A binder for this site has to handle charged and greasy surfaces side by side. The target, an ABC transporter substrate-binding protein from Clostridium, sets arginine, lysine and glutamate among isoleucines, prolines and aromatic rings. Covering nonpolar groups is generally favorable, while taking water away from a charge is costly unless a partner replaces it.

Target sequence: MFNRIITRFVSRKGIVIKNLKDLSGKKIAVPQFGNTQDLTLRKILSDNGLKDKTKGGTVEVRQAANADILALLQKGDIDAALVPEPWGSRLIKEKSANIILDYKDVFR

Starting nanobody, numbered sequentially along its chain: EVQLVESGGGLVQPGGSLRLSCAASGFTFIDYVMAWFRQAPGKEREFVAESIDEDIINYGASVVGRFTMSRDDSKNTVYLQMNSLRAEDTAVYYCAARDLTAEEEASYYWGQGTLVTVSS

All structures here are computed, and each verdict on binding is a prediction drawn from them, not a measurement. Every trial changes the running best, which at first is the starting nanobody.

The first trial changes leucine 100 to alanine and alanine 102 to glycine, and predicted affinity falls. Both original residues, in the CDR3 loop, make backbone hydrogen bonds to target Arg90, and the leucine also lies against target Ser89, Arg90 and Lys93. The variant cannot be placed reliably, so lost packing and a floppier loop are only possible explanations.

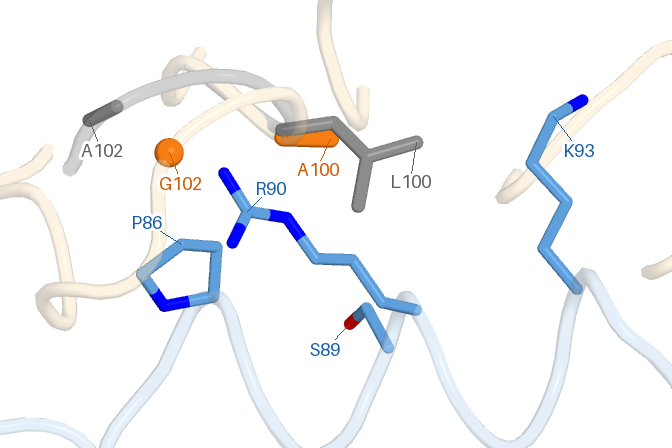
Leucine 100 to alanine and alanine 102 to glycine are overlaid on the earlier pose, with old side chains gray, new ones orange, and target Pro86, Ser89, Arg90 and Lys93 blue. Throughout, dashed lines are the polar contacts of just the one model drawn; some don't hold up in repeat predictions, and the text doesn't count them.

Changing isoleucine 52 to phenylalanine in CDR2 is predicted to weaken binding. The isoleucine rests on Ser89, Ile92 and Lys93 of a target helix. No dependable binding geometry emerges for the variant, leaving the cause unclear.

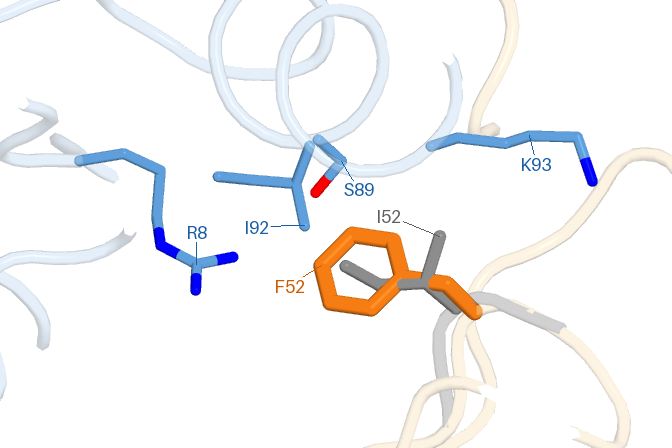
Isoleucine 52 to phenylalanine is overlaid on the earlier pose beside target Ser89, Ile92 and Lys93.

Together, glutamate 50 to leucine and serine 107 to threonine are predicted to be harmful. Binder Glu50 in CDR2 forms a salt bridge with target Arg8, while Ser107 in CDR3 only grazes target Asn3. The new contacts are uncertain, but leucine cannot pair with a charge, which makes it the likelier culprit.

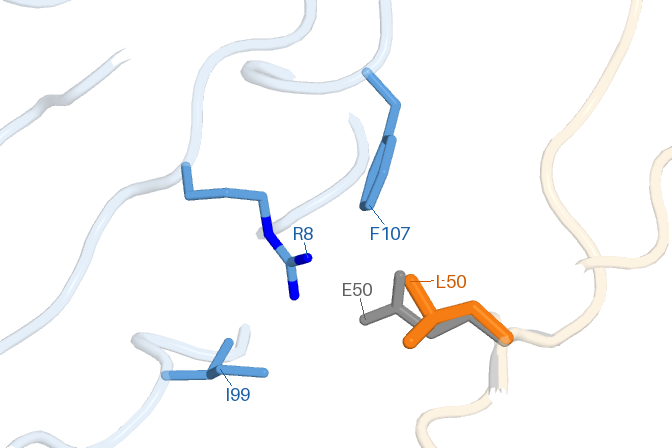
Glutamate 50 to leucine is overlaid on the earlier pose near target Arg8, Ile99 and Phe107.

Isoleucine 56 to leucine is predicted to diminish binding. This CDR2 isoleucine touches target Ile92 and Lys93. Leucine merely moves a branch along the side chain, yet the variant has no trustworthy placement to show why that matters.

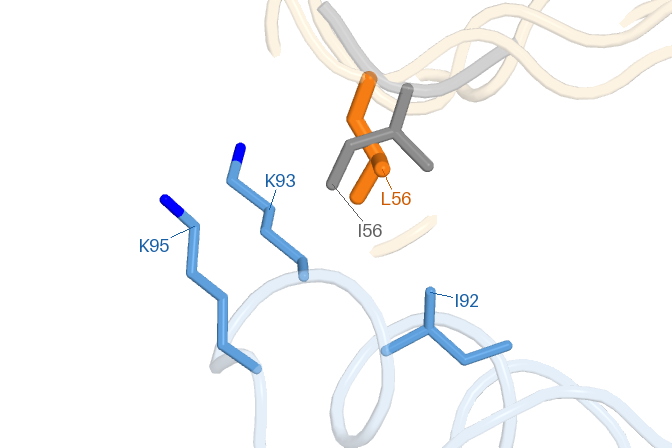
Isoleucine 56 to leucine is shown with target Ile92, Lys93 and Lys95.

With valine 33 to serine in CDR1 and serine 107 to tyrosine, the nanobody is predicted to bind more weakly. The original residues only brush target Ser89 and Asn3, respectively, and the variant's position is too uncertain to blame either change. The starting design remains the running best.

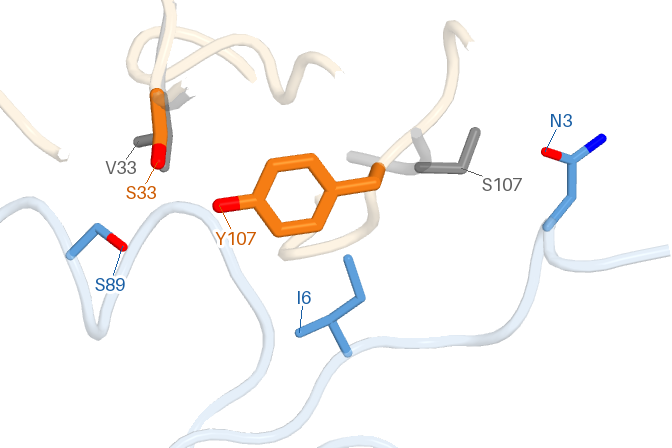
Valine 33 to serine and serine 107 to tyrosine are overlaid on the earlier pose near target Asn3, Ile6 and Ser89.

Changing glutamate 105 to tyrosine in CDR3 is predicted to strengthen binding, and it is carried forward. The glutamate lies against target Ile5 and Pro84, whereas the tyrosine only skims target Ile5, Glu85 and Pro86. Binder Ile56 also loses touch with target Lys93. Since packing does not explain the gain, it may come from removing a negative charge near nonpolar residues and target Glu85.

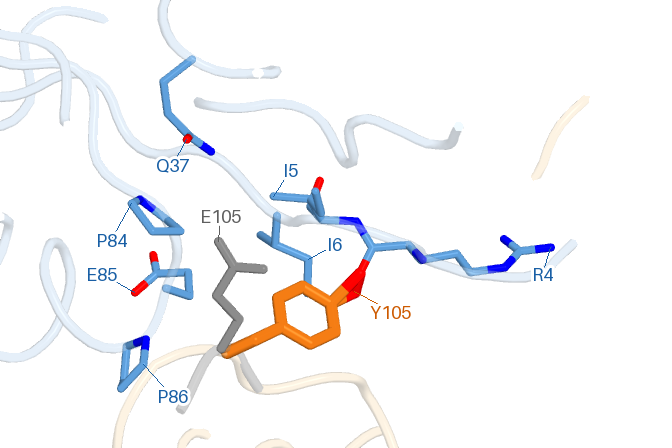
Glutamate 105 to tyrosine is shown with target Ile5, Pro84, Glu85 and Pro86.

Isoleucine 52 to phenylalanine is tried on this new background, and predicted affinity falls sharply. The isoleucine's contacts with target Ser89, Ile92 and Lys93 give way to no reliable arrangement. The ring may be hard to accommodate in this version of the interface.

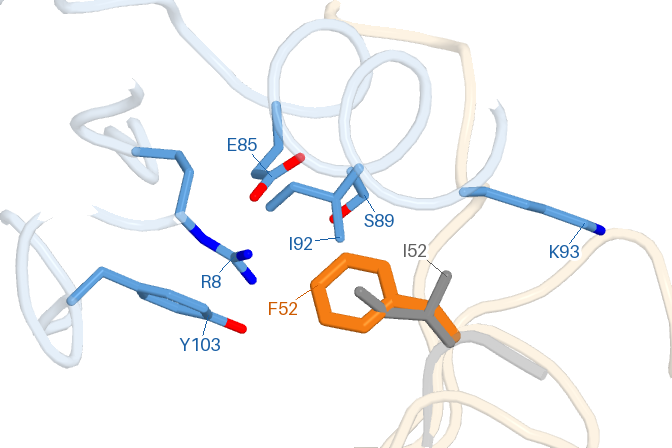
Isoleucine 52 to phenylalanine is overlaid on the earlier pose among target Arg8, Ser89, Ile92 and Lys93.

The pair isoleucine 30 to serine and serine 107 to threonine is predicted to boost binding, and both join the running best. In CDR1, position 30 gives up a marginal contact with target Lys93. Binder Thr107 settles against target Asn3, where serine only grazed target Ile6, and binder Ile56 regains target Lys93. Threonine's extra methyl may help, but neither change is tested alone.

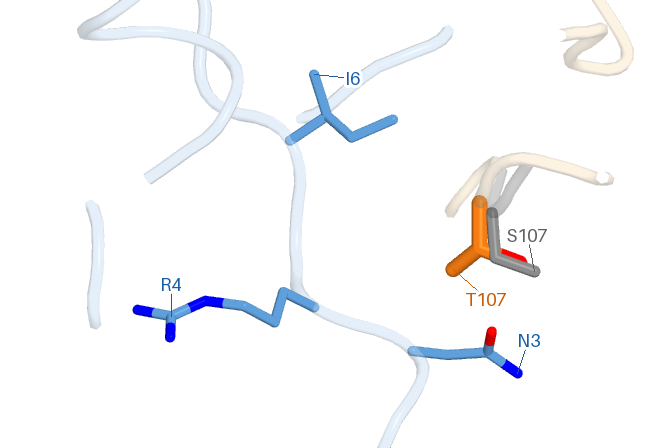
Serine 107 to threonine is shown with target Asn3, Arg4 and Ile6.

Next comes arginine 98 to leucine in CDR3, and predicted affinity rises. The arginine forms a salt bridge with target Glu85 and hydrogen bonds to target Ser89 and Tyr103, but it also sits close to the positive target Arg8. Leucine instead nestles against target Glu85 and Pro86.

Elsewhere, target Lys93 trades its salt bridge with binder Asp53 for a backbone hydrogen bond with binder Ser30, and some packing on the helix is lost. Relief of charge repulsion plausibly outweighs these losses, so even a well-bonded residue can be worth replacing. Leu98 is kept.

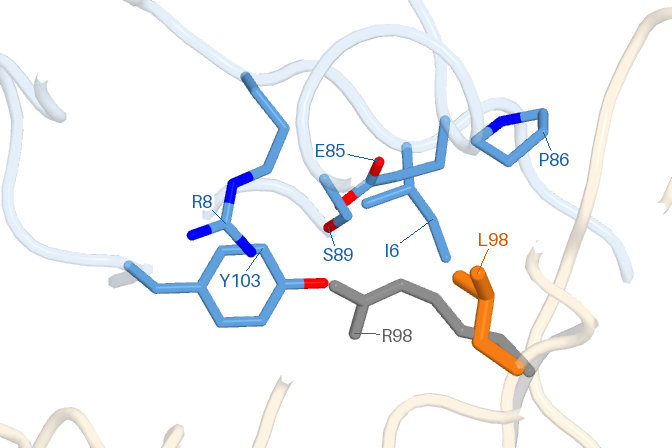
Arginine 98 to leucine is shown with target Arg8, Glu85, Pro86, Ser89 and Tyr103.

Threonine 107 to serine with tyrosine 108 to arginine is predicted to be harmless but no real help, so the running best stands. In CDR3, serine loses the threonine's hydrogen bond to target Asn3, while arginine keeps the tyrosine's contact with target Ile6 but not target Tyr103. This part of the interface appears fairly tolerant.

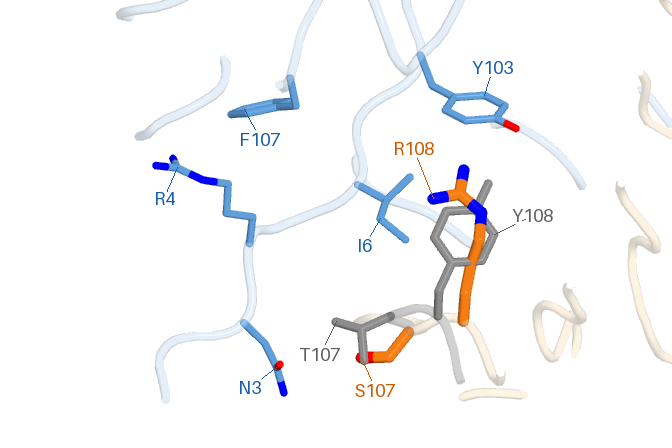
Threonine 107 to serine and tyrosine 108 to arginine are shown with target Asn3, Ile6 and Tyr103.

Changing leucine 100 to tyrosine is predicted to weaken binding. The backbone hydrogen bond to target Arg90 survives, but the side chain shifts from target Ser89 to Lys93. That lysine regains binder Asp53 and loses binder Ser30, while binder Thr101 adds a backbone bond to target Arg90. The extra polar contacts apparently do not make up for leucine's fit.

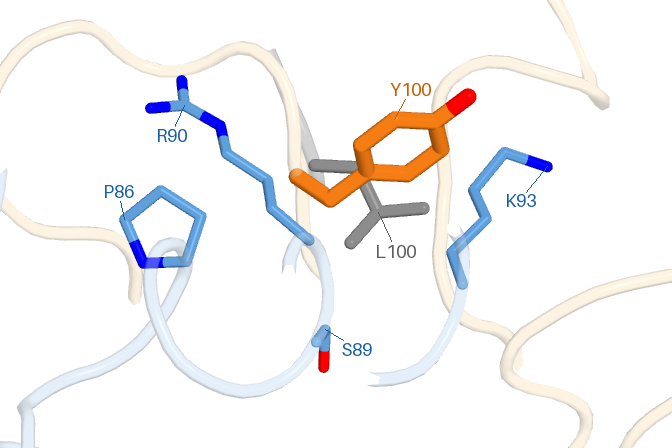
Leucine 100 to tyrosine is shown with target Ser89, Arg90 and Lys93.

With isoleucine 52 to phenylalanine and isoleucine 56 to leucine combined, the nanobody is predicted to bind more tightly and becomes the running best. The ring keeps target Ile92 and Lys93 and adds target Ser89 and Ile99, while binder Leu56 releases the lysine and holds only Ile92. Binder Asn58 now meets target Ile99, and binder Leu100 again leans on target Arg90.

Each change was predicted to be harmful alone on earlier designs. Leucine may make room for the ring, or intervening changes such as Leu98 may have altered the fit; this trial cannot separate the two.

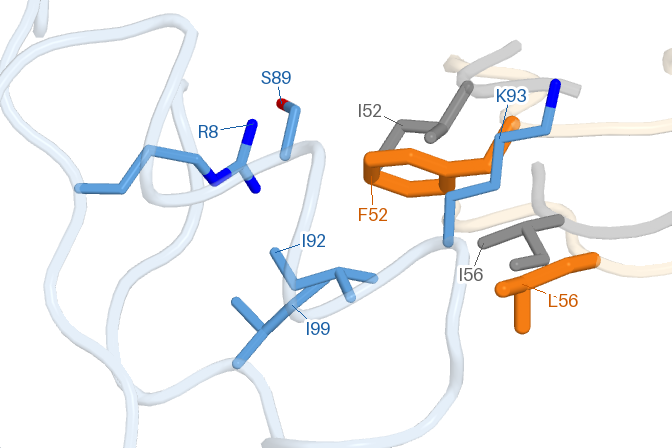
Isoleucine 52 to phenylalanine and isoleucine 56 to leucine are shown with target Ser89, Ile92, Lys93 and Ile99.

Glutamate 50 to aspartate is predicted to diminish binding greatly. The salt bridge to target Arg8 persists, but binder Phe52 loses target Ile99 and binder Leu98 loses target Pro86. Aspartate is one carbon shorter, so reaching the arginine may pull neighboring residues out of place.

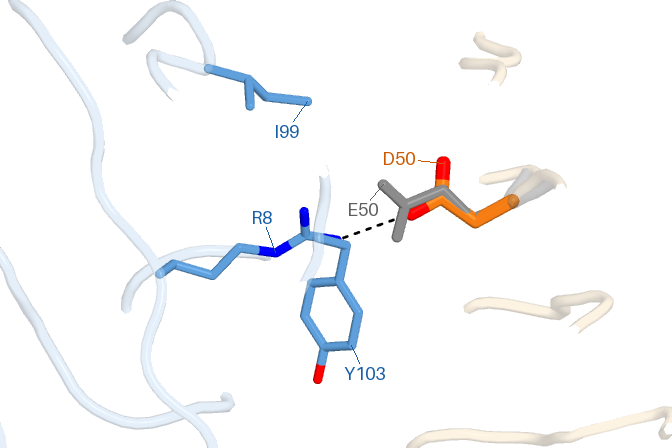
Glutamate 50 to aspartate is shown with target Arg8, Ile99 and Tyr103.

After leucine 56 to proline and alanine 106 to serine, predicted affinity falls steeply. Proline abandons target Ile92, and packing on target Ile99 and Arg90 disappears too. In CDR3, serine keeps the alanine's backbone hydrogen bond with target Glu85 and its contact with target Pro86, but no longer packs against the glutamate. A distorted CDR2, a poorly placed hydroxyl or both could be responsible.

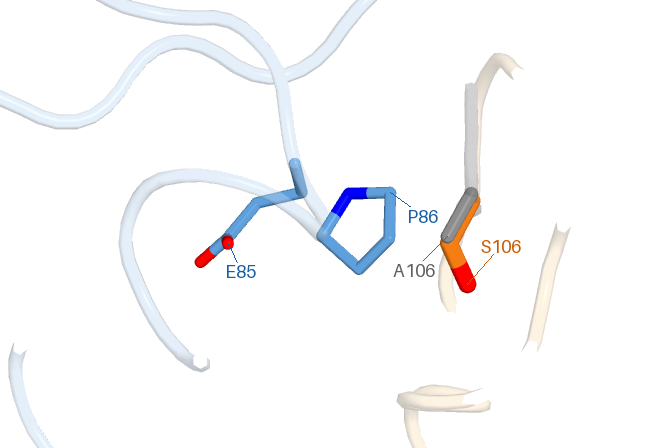
Alanine 106 to serine is shown with target Glu85 and Pro86.

Phenylalanine 52 to leucine is predicted to be harmful. Leucine still covers target Ser89, Ile92 and Lys93, but neither it nor binder Asn58 reaches target Ile99, and binder Leu100 stops packing against target Arg90. New contacts from binder Phe37 and Tyr108 to target Tyr103 do not compensate, suggesting that the ring's reach matters on this background.

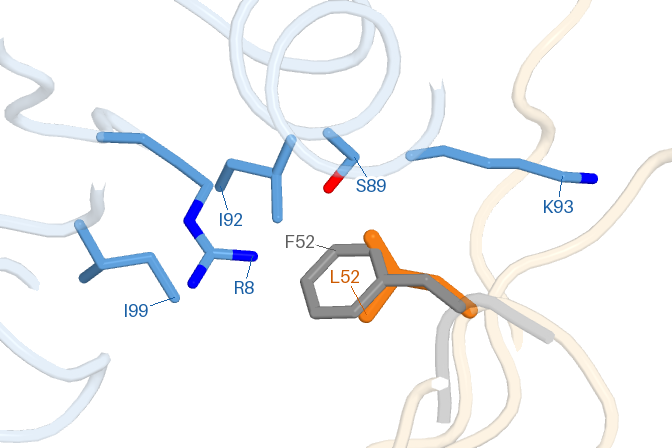
Phenylalanine 52 to leucine is shown with target Ser89, Ile92, Lys93 and Ile99.

Combining phenylalanine 52 to methionine with asparagine 58 to aspartate is predicted to weaken binding severely. Methionine keeps the helix contacts, but both CDR2 positions lose target Ile99, and binder Leu100 loses its packing on target Arg90. Target Lys104 gains a salt bridge with the aspartate and a contact with binder Phe47. This looks like a poor exchange, though neither change can be singled out.

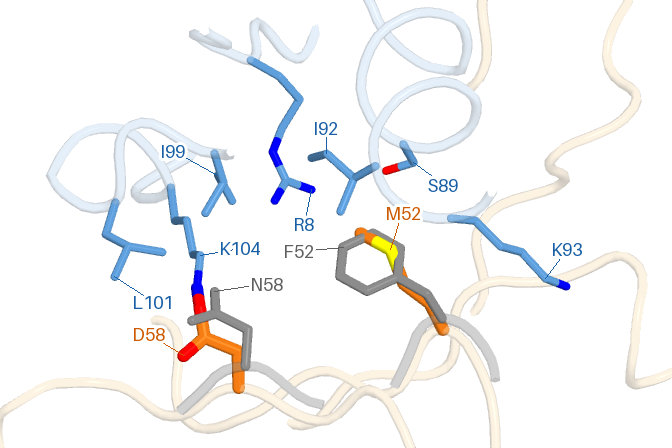
Phenylalanine 52 to methionine and asparagine 58 to aspartate are shown with target Ile92, Ile99 and Lys104.

With phenylalanine 52 to valine and threonine 107 to aspartate, predicted affinity falls. Valine holds target Ile92 and Lys93 but misses Ser89 and Ile99. Aspartate leaves target Asn3 and only brushes target Ile6, while binder Trp110 loses target Phe107. Thinner packing at either site could account for the result.

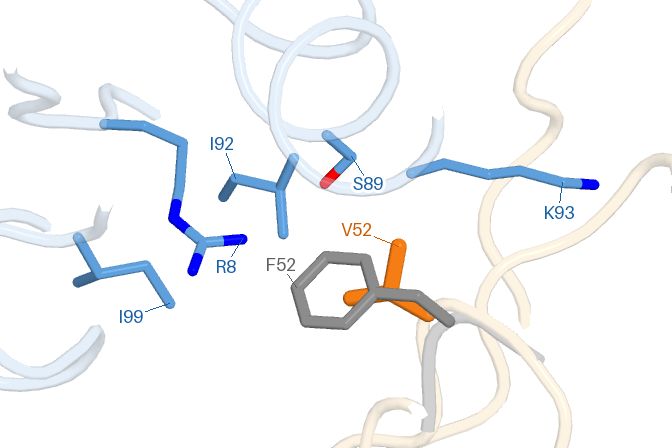
Phenylalanine 52 to valine is shown with target Ser89, Ile92, Lys93 and Ile99.

The overall best design carries Ser30, Phe52, Leu56, Leu98, Tyr105 and Thr107. It is predicted to bind far more tightly than the start, with moderate confidence in its modeled interface.

Final sequence: EVQLVESGGGLVQPGGSLRLSCAASGFTFSDYVMAWFRQAPGKEREFVAESFDEDLINYGASVVGRFTMSRDDSKNTVYLQMNSLRAEDTAVYYCAALDLTAEEYATYYWGQGTLVTVSS

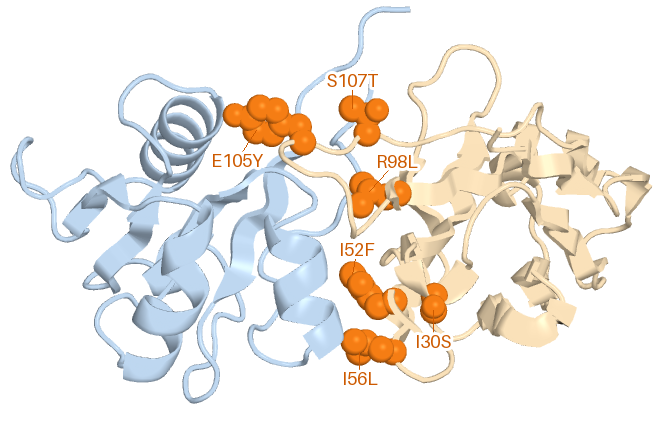
The whole final complex shows the target in pale blue and the binder in pale orange, with side chains that differ from the start as orange spheres.

The predictions favor a binder that meets target Arg8 with a full-length glutamate at position 50 and places a neutral leucine nearby at 98. Along the target helix they favor leucine at 100 and the Phe52 and Leu56 pair, with the ring and binder Asn58 reaching target Ile99. The ring is favored only on the background that includes Leu56 and Leu98.

In CDR3, the preferred design has tyrosine at 105 and makes backbone hydrogen bonds from positions 100 and 102 to target Arg90, from 104 to target Trp87, and from 106 to target Glu85. Framework residues Phe37, Arg45, Phe47 and Trp110 cover the target loop around Tyr103 and Phe107, although no trial tests them. The predictions argue against a positive charge beside target Arg8, a shorter acid at 50, a glutamate at 105, and giving up nonpolar packing just to gain a salt bridge.